How can a nanobody grip a largely helical surface where oily leucines and isoleucines lie among charged side chains? Covering the former shields them from water, but burying the latter without a partner is costly. The target posing this problem is bis(5'-nucleosyl)-tetraphosphatase (symmetrical) from a Tissierellia bacterium. All structures and binding outcomes here are computed predictions, not measurements.

Target sequence: MKITDYINDENLQTLKNDIGEKRCSHSLNVMEECKKLANNYGIEEEKAIIAGLYHDCGKFIQRSNAYEFIEQYNLVIKEEFLKNYQLLHPALGYYVGKIKYNIKDEEIINAIYYHTTLRPDPTLLDKIVYIADAIEPSRDYEGVEDLRKLAYIDLDSAVLLSLENTIIDIIKKKKYLGLDSIISRNHLLEKISR

Starting nanobody: DVQLVESGGGSVQAGGSLRLSCAASGRIYSLRTLAWFRQAPGKEREFVVAIYLLYGRTSYADSVKGRFTISVDNAKDTVYLQMNSLKPEDTAVYYCAAALASRTPEEVFLYWGLGTQVTVSS

Predicted complex (target, then binder):
């Protein structure tokens, strides 16, 4: 796997055009955090770097472009995701990553697909991308420093805490709560409690 | 942003009892484990006992089993350590600690009290 096939000026400009400058800057932060976490937990850094950089590639700054992409490639997307943009972008990122950025490694592309809600029995890469998104240096919410420390000590406990905080935040903001977040949280809770 | 404050330390003769308290405040909702550690002069800090908050399981160091009991009063956000049949080797500074993980290796404990002295004389 050649990292320069994925991380180059052309791809970075395409990404910035699609998701905007602020989200591209966030994506670069997530990429660097994924690299550090991969080294800490002993997985291939290249996979983590690519998954981190492209985790939000389906979050088009202009939402009409998301629906144009779906139509252009005749994508079959769950109605739940079509109705809830925060759930759409990870699923769309699966396809954008494959089609626009030629990401062929299924482990990487699945980490993008599941990066917002996770899944039961997530891979180590899934967890790294998920938690990197929550703790990258630009995050400044209450409790983020404790989560950063925990992420490098006990990844499963950090992911569980972040899933719980996200679920609570969604409920407090009176937003739609995807069932997959609950399923992921309960699965991880049972794993840690054994 | 969790604060732990110990109390109840003091001096006692061998065979006596003490009860330590640790009041927790702040963002305690996320805590998974509460524990007591101790450090005798010239020694490394060592695990004494923990309670896992989800199901209330306890784990004791072998040196204190049967003599020490951990409990939690959720209404007061306070953990207790009842120490019975105290020995001179129990002399140490006792620390209350809390973790966001359901494990007991010392590095998972992100929150620590300042400690309370227990002295057991012969």
């Amino acid at each position: 796997m050649k990292i320069t096939d994925y991380i180059n000026d052309e791809n970075l400009q395409t990404l910035k055009n699609d998701i905007g400058e602020k989200r591209c800057s966030h994506s670069l932060n997530v990429m660097e955090e994924c690299k550090k976490l991969a080294n800490n937990y002993g997985i291939e850094e290249e996979k983590a770097i690519i998954a981190g950089l492209y985790h939000d590639c389906g979050k088009f700054i202009q939402r009409s472009n998301a629906y144009e992409f779906i139509e252009q490639y005749n994508l079959v997307i769950k109605e739940e995701f079509l109705k809830n943009y925060q759930l759409l972008h990870p699923a769309l990122g699966y396809y954008v990553g494959k089609i626009k950025y030629n990401i062929k490694d299924e482990e990487i592309i699945n980490a993008i697909y599941y990066h917002t809600t996770l899944r039961p029995d997530p891979t180590l890469l899934d967890k790294i991308v998920y938690i990197a998104d929550a703790i990258e240096p630009s995050r400044d919410y209450e409790g983020v420093e404790d989560l950063r420390k925990l992420a490098y000590i006990d990844l499963d406990s950090a992911v569980l805490l972040s899933l719980e905080n996200t679920i609570i935040d969604i409920i407090k903001k009176k937003k739609y709560l995807g069932l997959d977040s609950i399923i992921s949280r309960n699965h991880l809770l049972e794993k840690i409690s054994r | 942003d969790v604060q732990l404050v110990e109390s109840g330390g003091g001096s006692v003769q061998a065979g006596g009892s003490l009860r330590l308290s640790c009041a927790a405040s702040g963002r305690i909702y996320s805590l998974r484990t509460l524990a007591w550690f101790r450090q005798a002069p010239g020694k490394e800090r060592e695990f004494v006992v923990a309670i896992y908050l989800l199901y209330g399981r306890t784990s004791y160091a072998d040196s204190v089993k049967g003599r020490f009991t951990i409990s939690v009063d959720n209404a007061k956000d306070t953990v207790y350590l009842q120490m019975n049949s105290l020995k001179p080797e129990d002399t140490a500074v006792y620390y209350c600690a809390a973790a966001l993980a359901s494990r007991t290796p010392e590095e998972v404990f992100l929150y620590w009290g300042l400690g309370t002295q227990v002295t057991v004389s012969s």

Numbering is sequential along each chain and follows no antibody scheme. Each mutant is built on and compared with the baseline, the best design so far.

What happens on changing binder tyrosine 29 to aspartate and leucine 110 to histidine? Tyr29, in the CDR1 loop, grazes target Ile168, while Leu110, in CDR3, rests against target Lys149.

Result: The pair is predicted to diminish binding sharply, leaving no reliable pose. Both replacements are more polar and may resist burial, but their effects cannot be separated.

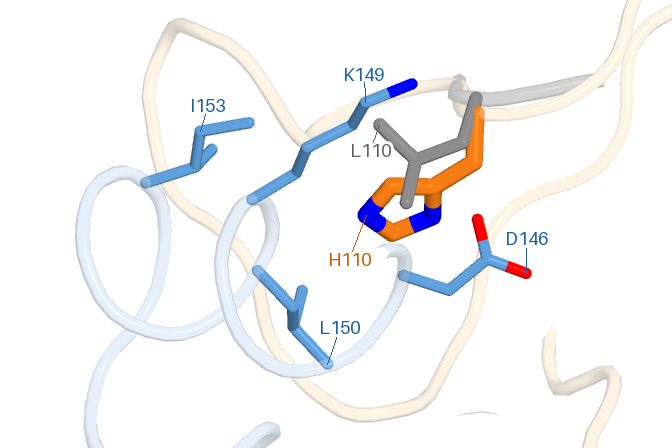
Leucine 110 to histidine, overlaid on the baseline pose, with the old side chain gray, the new one orange and target Asp146, Lys149, Leu150 and Ile153 blue. Here and below, any dashes link polar atoms that lie close in one sampled model; the text counts only contacts that most of the models share.

What about tyrosine 111 to glycine, at a CDR3 position that leans on target Asp146 and hydrogen-bonds to it?

Result: Predicted binding falls steeply, and the nanobody's placement becomes uncertain. Glycine removes both ring and hydroxyl, and may also loosen the loop.

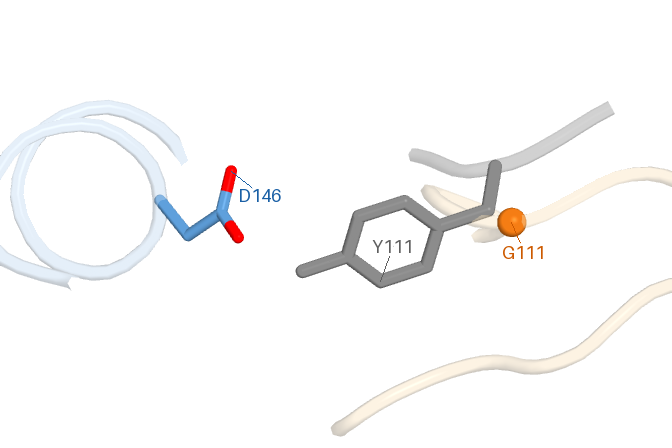
Tyrosine 111 to glycine, beside target Asp146.

How does a mutant taking arginine 32 to histidine and glutamate 107 to aspartate fare? CDR1's Arg32 forms a salt bridge with target Glu164, and CDR3's Glu107 brushes target Ile153.

Result: Binding is predicted to diminish greatly, with no dependable pose. Shorter, mostly neutral histidine probably cannot keep the bridge, though either mutation could be responsible.

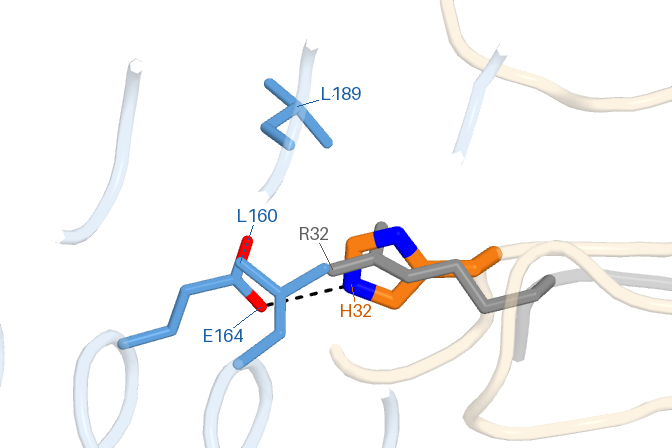
Arginine 32 to histidine, near target Leu160, Glu164 and Leu189.

What follows from mutating arginine 27 to tyrosine and tyrosine 29 to asparagine, both in CDR1? Arg27 lies against target Glu142 in a salt bridge, while Tyr29 skims target Ile168.

Result: Modelled binding drops heavily, and no convincing complex emerges. The lost charge at 27, the lost ring at 29, or both may matter.

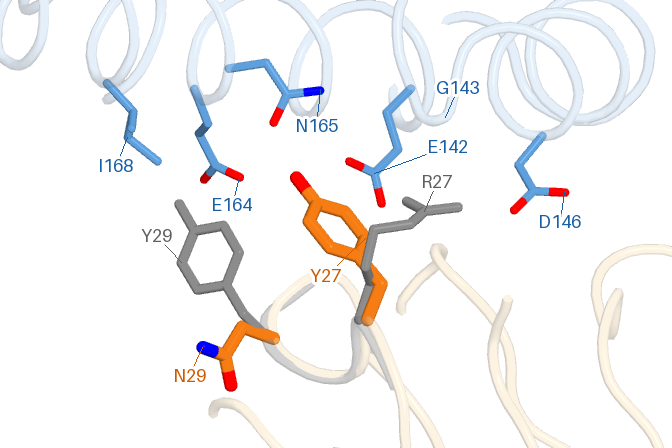
Arginine 27 to tyrosine and tyrosine 29 to asparagine, overlaid on the baseline pose near target Glu142, Asn165 and Ile168.

And valine 108 to lysine, where CDR3 meets target Ile153?

Result: This mutation is predicted to diminish binding severely, leaving the pose unresolved. A long, charged side chain probably makes a poor neighbour for isoleucine.

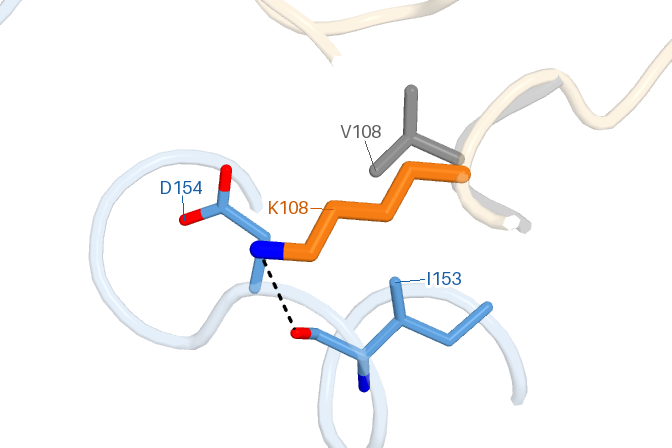
Valine 108 to lysine, beside target Ile153 and Asp154.

What comes of changing alanine 101 to glycine and leucine 110 to tyrosine? These CDR3 residues touch target Asp154 and Lys149, respectively.

Result: A large loss of binding is predicted, without a trustworthy pose. Glycine could make the loop floppier, or tyrosine could fit badly.

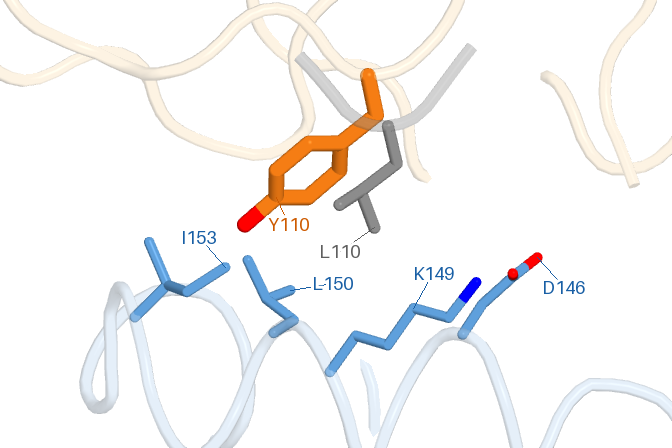
Leucine 110 to tyrosine in the double mutant, with target Asp146, Lys149, Leu150 and Ile153.

What does leucine 110 to tyrosine do alone, at that same contact with target Lys149?

Result: It too is predicted to diminish binding sharply, again with no reliable pose. Tyrosine therefore suffices for the loss, perhaps because its hydroxyl is hard to accommodate here.

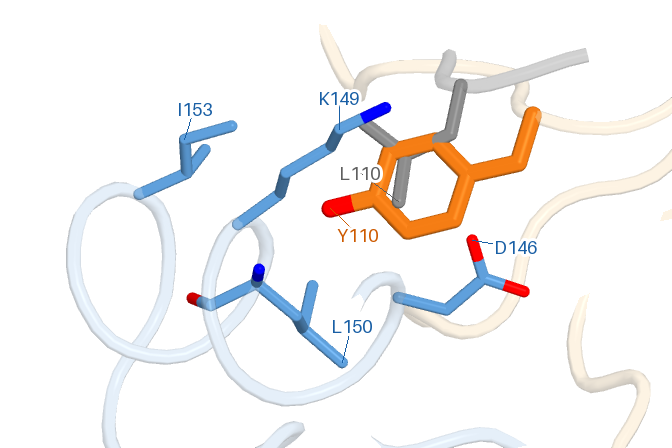
Leucine 110 to tyrosine alone, with target Asp146, Lys149, Leu150 and Ile153.

What about tyrosine 55 to phenylalanine with leucine 100 to tryptophan? CDR2's Tyr55 sits against target Ser193, and CDR3's Leu100 against target Leu150.

Result: Expected binding is greatly diminished, and the complex is poorly defined. Tryptophan may be too bulky, although the missing hydroxyl at 55 could also contribute.

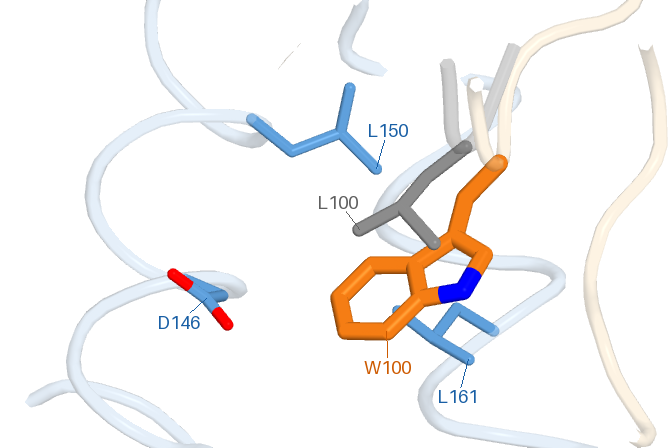
Leucine 100 to tryptophan, near target Asp146, Leu150 and Leu161.

How does leucine 100 to tyrosine fare at that contact with target Leu150?

Result: It is predicted to boost binding, and this mutant becomes the baseline. Tyr100 touches target Leu161 as well as Leu150, suggesting that its ring covers more nonpolar surface. Elsewhere, binder Ser30 gains a hydrogen bond to target Glu164, and binder Leu110 meets target Asp146. Binder Ala101 and Val108 lose their packing, while binder Arg32 comes near the similarly positive target Arg185.

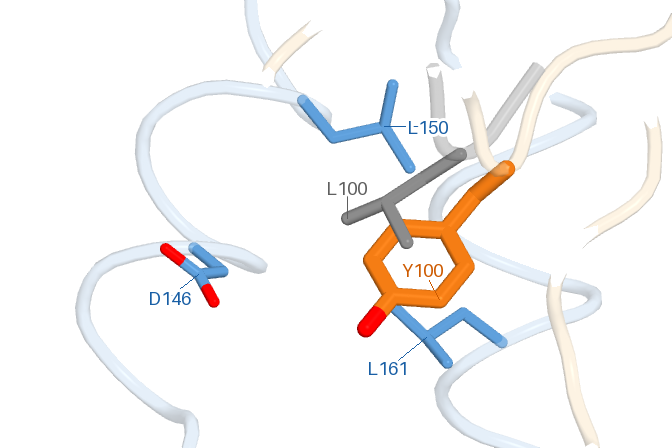
Leucine 100 to tyrosine, near target Asp146, Leu150 and Leu161.

What happens on taking arginine 103 to lysine and tyrosine 111 to glycine in CDR3? Arg103 forms a salt bridge with target Asp154, and Tyr111 hydrogen-bonds to target Asp146.

Result: Binding is predicted to diminish. Lys103 keeps the bridge, but Gly111 has no lasting contact, making the lost tyrosine the likelier cause. Binder Leu110 regains target Lys149, while binder Tyr100 leaves target Leu150.

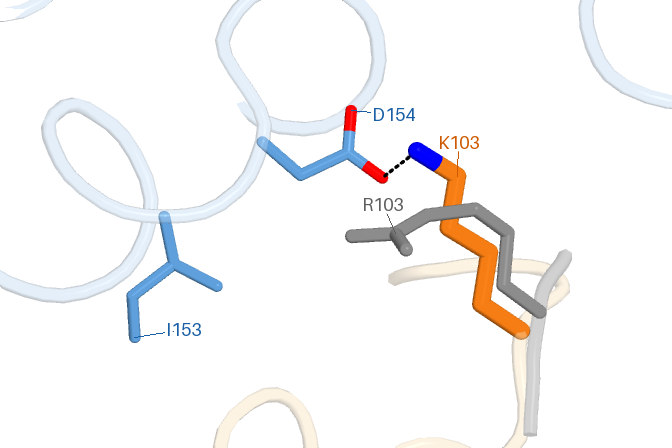
Arginine 103 to lysine, beside target Ile153 and Asp154.

And arginine 27 to lysine, where CDR1 rests on target Glu142?

Result: Predicted binding is essentially unchanged, so the baseline keeps arginine. Lys27 merely grazes target Asn165, suggesting that close packing against Glu142 is dispensable, at least while the positive charge remains.

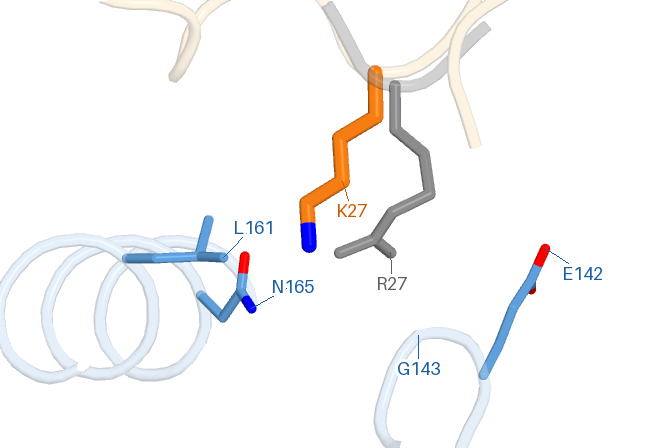
Arginine 27 to lysine, among target Glu142, Gly143, Leu161 and Asn165.

What follows from arginine 32 to tyrosine plus leucine 54 to serine? Binder Arg32 pairs with target Glu164 near target Arg185, and CDR2's Leu54 lies against target Leu189.

Result: Together they are predicted to diminish binding greatly, with no credible pose. Small, polar serine probably gives up hydrophobic contact, and tyrosine may suit position 32 poorly.

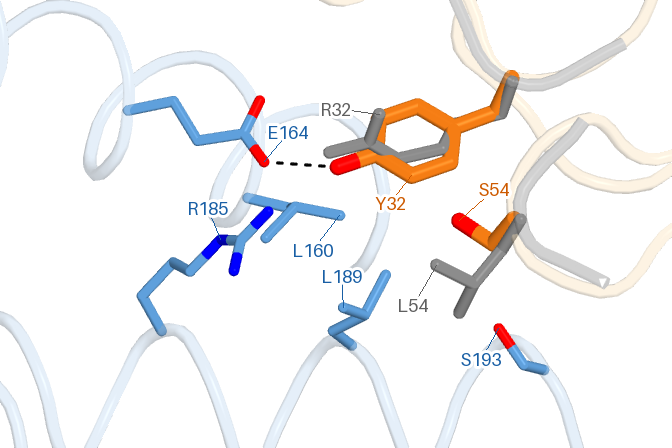
Arginine 32 to tyrosine and leucine 54 to serine, with target Leu160, Glu164, Arg185, Leu189 and Ser193.

What about proline 105 to aspartate and leucine 110 to phenylalanine, both in CDR3? Pro105 has no consistent target partner, while Leu110 touches target Asp146.

Result: A boost in binding is predicted, and both mutations enter the baseline. Phe110 nestles against target Asp146, Lys149, Leu150 and Ile153, whereas Asp105 finds no steady partner. The ring seems the likelier contributor, though replacing proline could reshape the loop. Binder Arg32 also gains target Leu160, while binder Tyr100 and Tyr111 lose their packing against target Leu150 and Asp146, respectively.

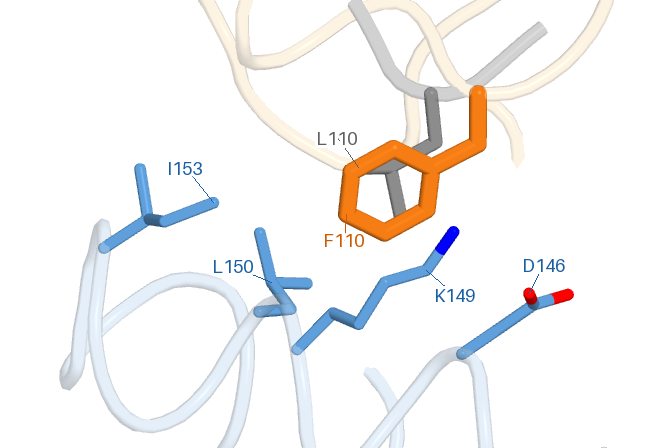
Leucine 110 to phenylalanine, with target Asp146, Lys149, Leu150 and Ile153.

How does the binder respond to arginine 32 to leucine and leucine 54 to phenylalanine? Arg32 touches target Leu160 and bridges to Glu164 near Arg185, while Leu54 now meets target Leu189 and Ser193.

Result: The pair is predicted to boost binding and is carried forward. Leu32 contacts target Leu160 and Ile192, and Phe54 spreads across target Leu189, Glu190 and Ser193. Broader packing and less charge repulsion may outweigh losing the salt bridge and a hydrogen bond from binder Tyr55 to target Glu190. Neither mutation can be credited alone.

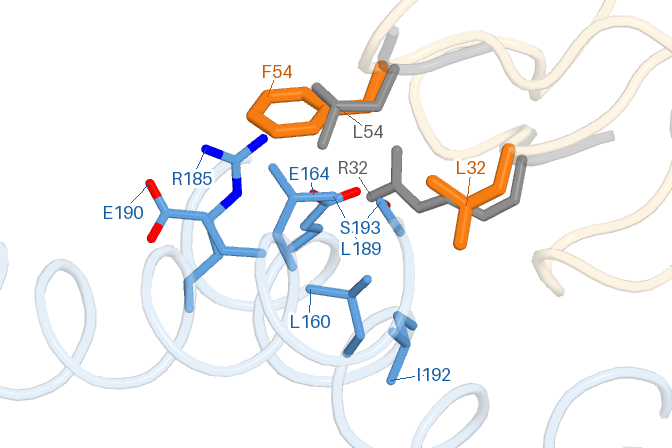
Arginine 32 to leucine and leucine 54 to phenylalanine, with target Leu160, Glu164, Arg185, Leu189, Glu190, Ile192 and Ser193.

What comes of phenylalanine 54 to tryptophan and phenylalanine 110 to tyrosine? Binder Phe54 covers target Leu189, Glu190 and Ser193, and binder Phe110 covers target Asp146, Lys149, Leu150 and Ile153.

Result: Binding is predicted to diminish sharply, so the baseline stands. Trp54 retains only target Leu189, and Tyr110 loses target Leu150 and Ile153. A hydroxyl again seems unwelcome beside this nonpolar patch, though tryptophan's bulk may share the blame.

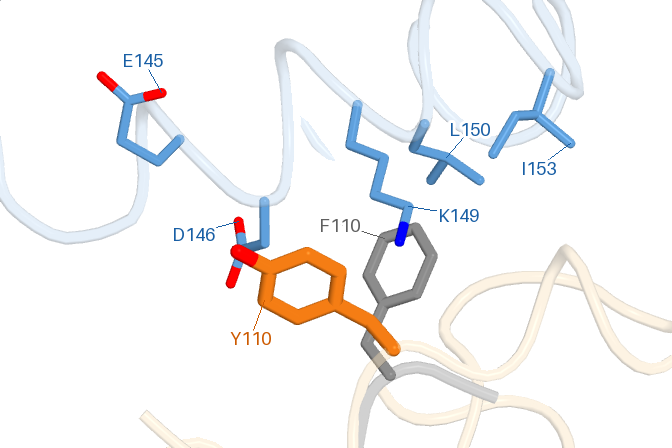
Phenylalanine 110 to tyrosine, with target Glu145, Asp146, Lys149, Leu150 and Ile153.

The best design overall carries Leu32, Phe54, Tyr100, Asp105 and Phe110. It is predicted to bind far better than the starting nanobody, through a confidently modelled interface.

Final sequence: DVQLVESGGGSVQAGGSLRLSCAASGRIYSLLTLAWFRQAPGKEREFVVAIYLFYGRTSYADSVKGRFTISVDNAKDTVYLQMNSLKPEDTAVYYCAAAYASRTDEEVFFYWGLGTQVTVSS

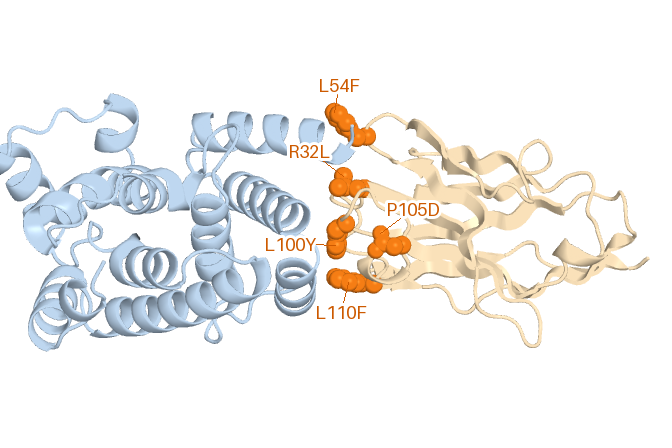
The final complex, with the target pale blue, the binder pale orange and side chains that differ from the start as orange spheres.

What does this target want from a binder? The predictions favor well-fitted cover for its nonpolar patches: phenylalanine at binder position 110 against target Leu150 and Ile153, tyrosine at 100 against target Leu161, leucine at 32 against target Leu160 and Ile192, and phenylalanine at 54 over target Leu189. Of these, only Tyr100 is tested alone.

Around that packing, they favor keeping polar partners, most clearly binder Tyr111 for target Asp146. The final model also pairs a positive side chain at 103 with target Asp154 and binder Ser30 with target Glu164, while position 27 appears to accept arginine or lysine.

The predictions argue against tyrosine at 110, lysine at 108 and glycine at 111. Paired mutations also cast doubt on histidine at 110, tryptophan at 54 or 100, small polar residues at 29 or 54, and histidine or tyrosine at 32. Adding bulk is not enough: the favored side chains match both the size and the polarity of the patch they cover.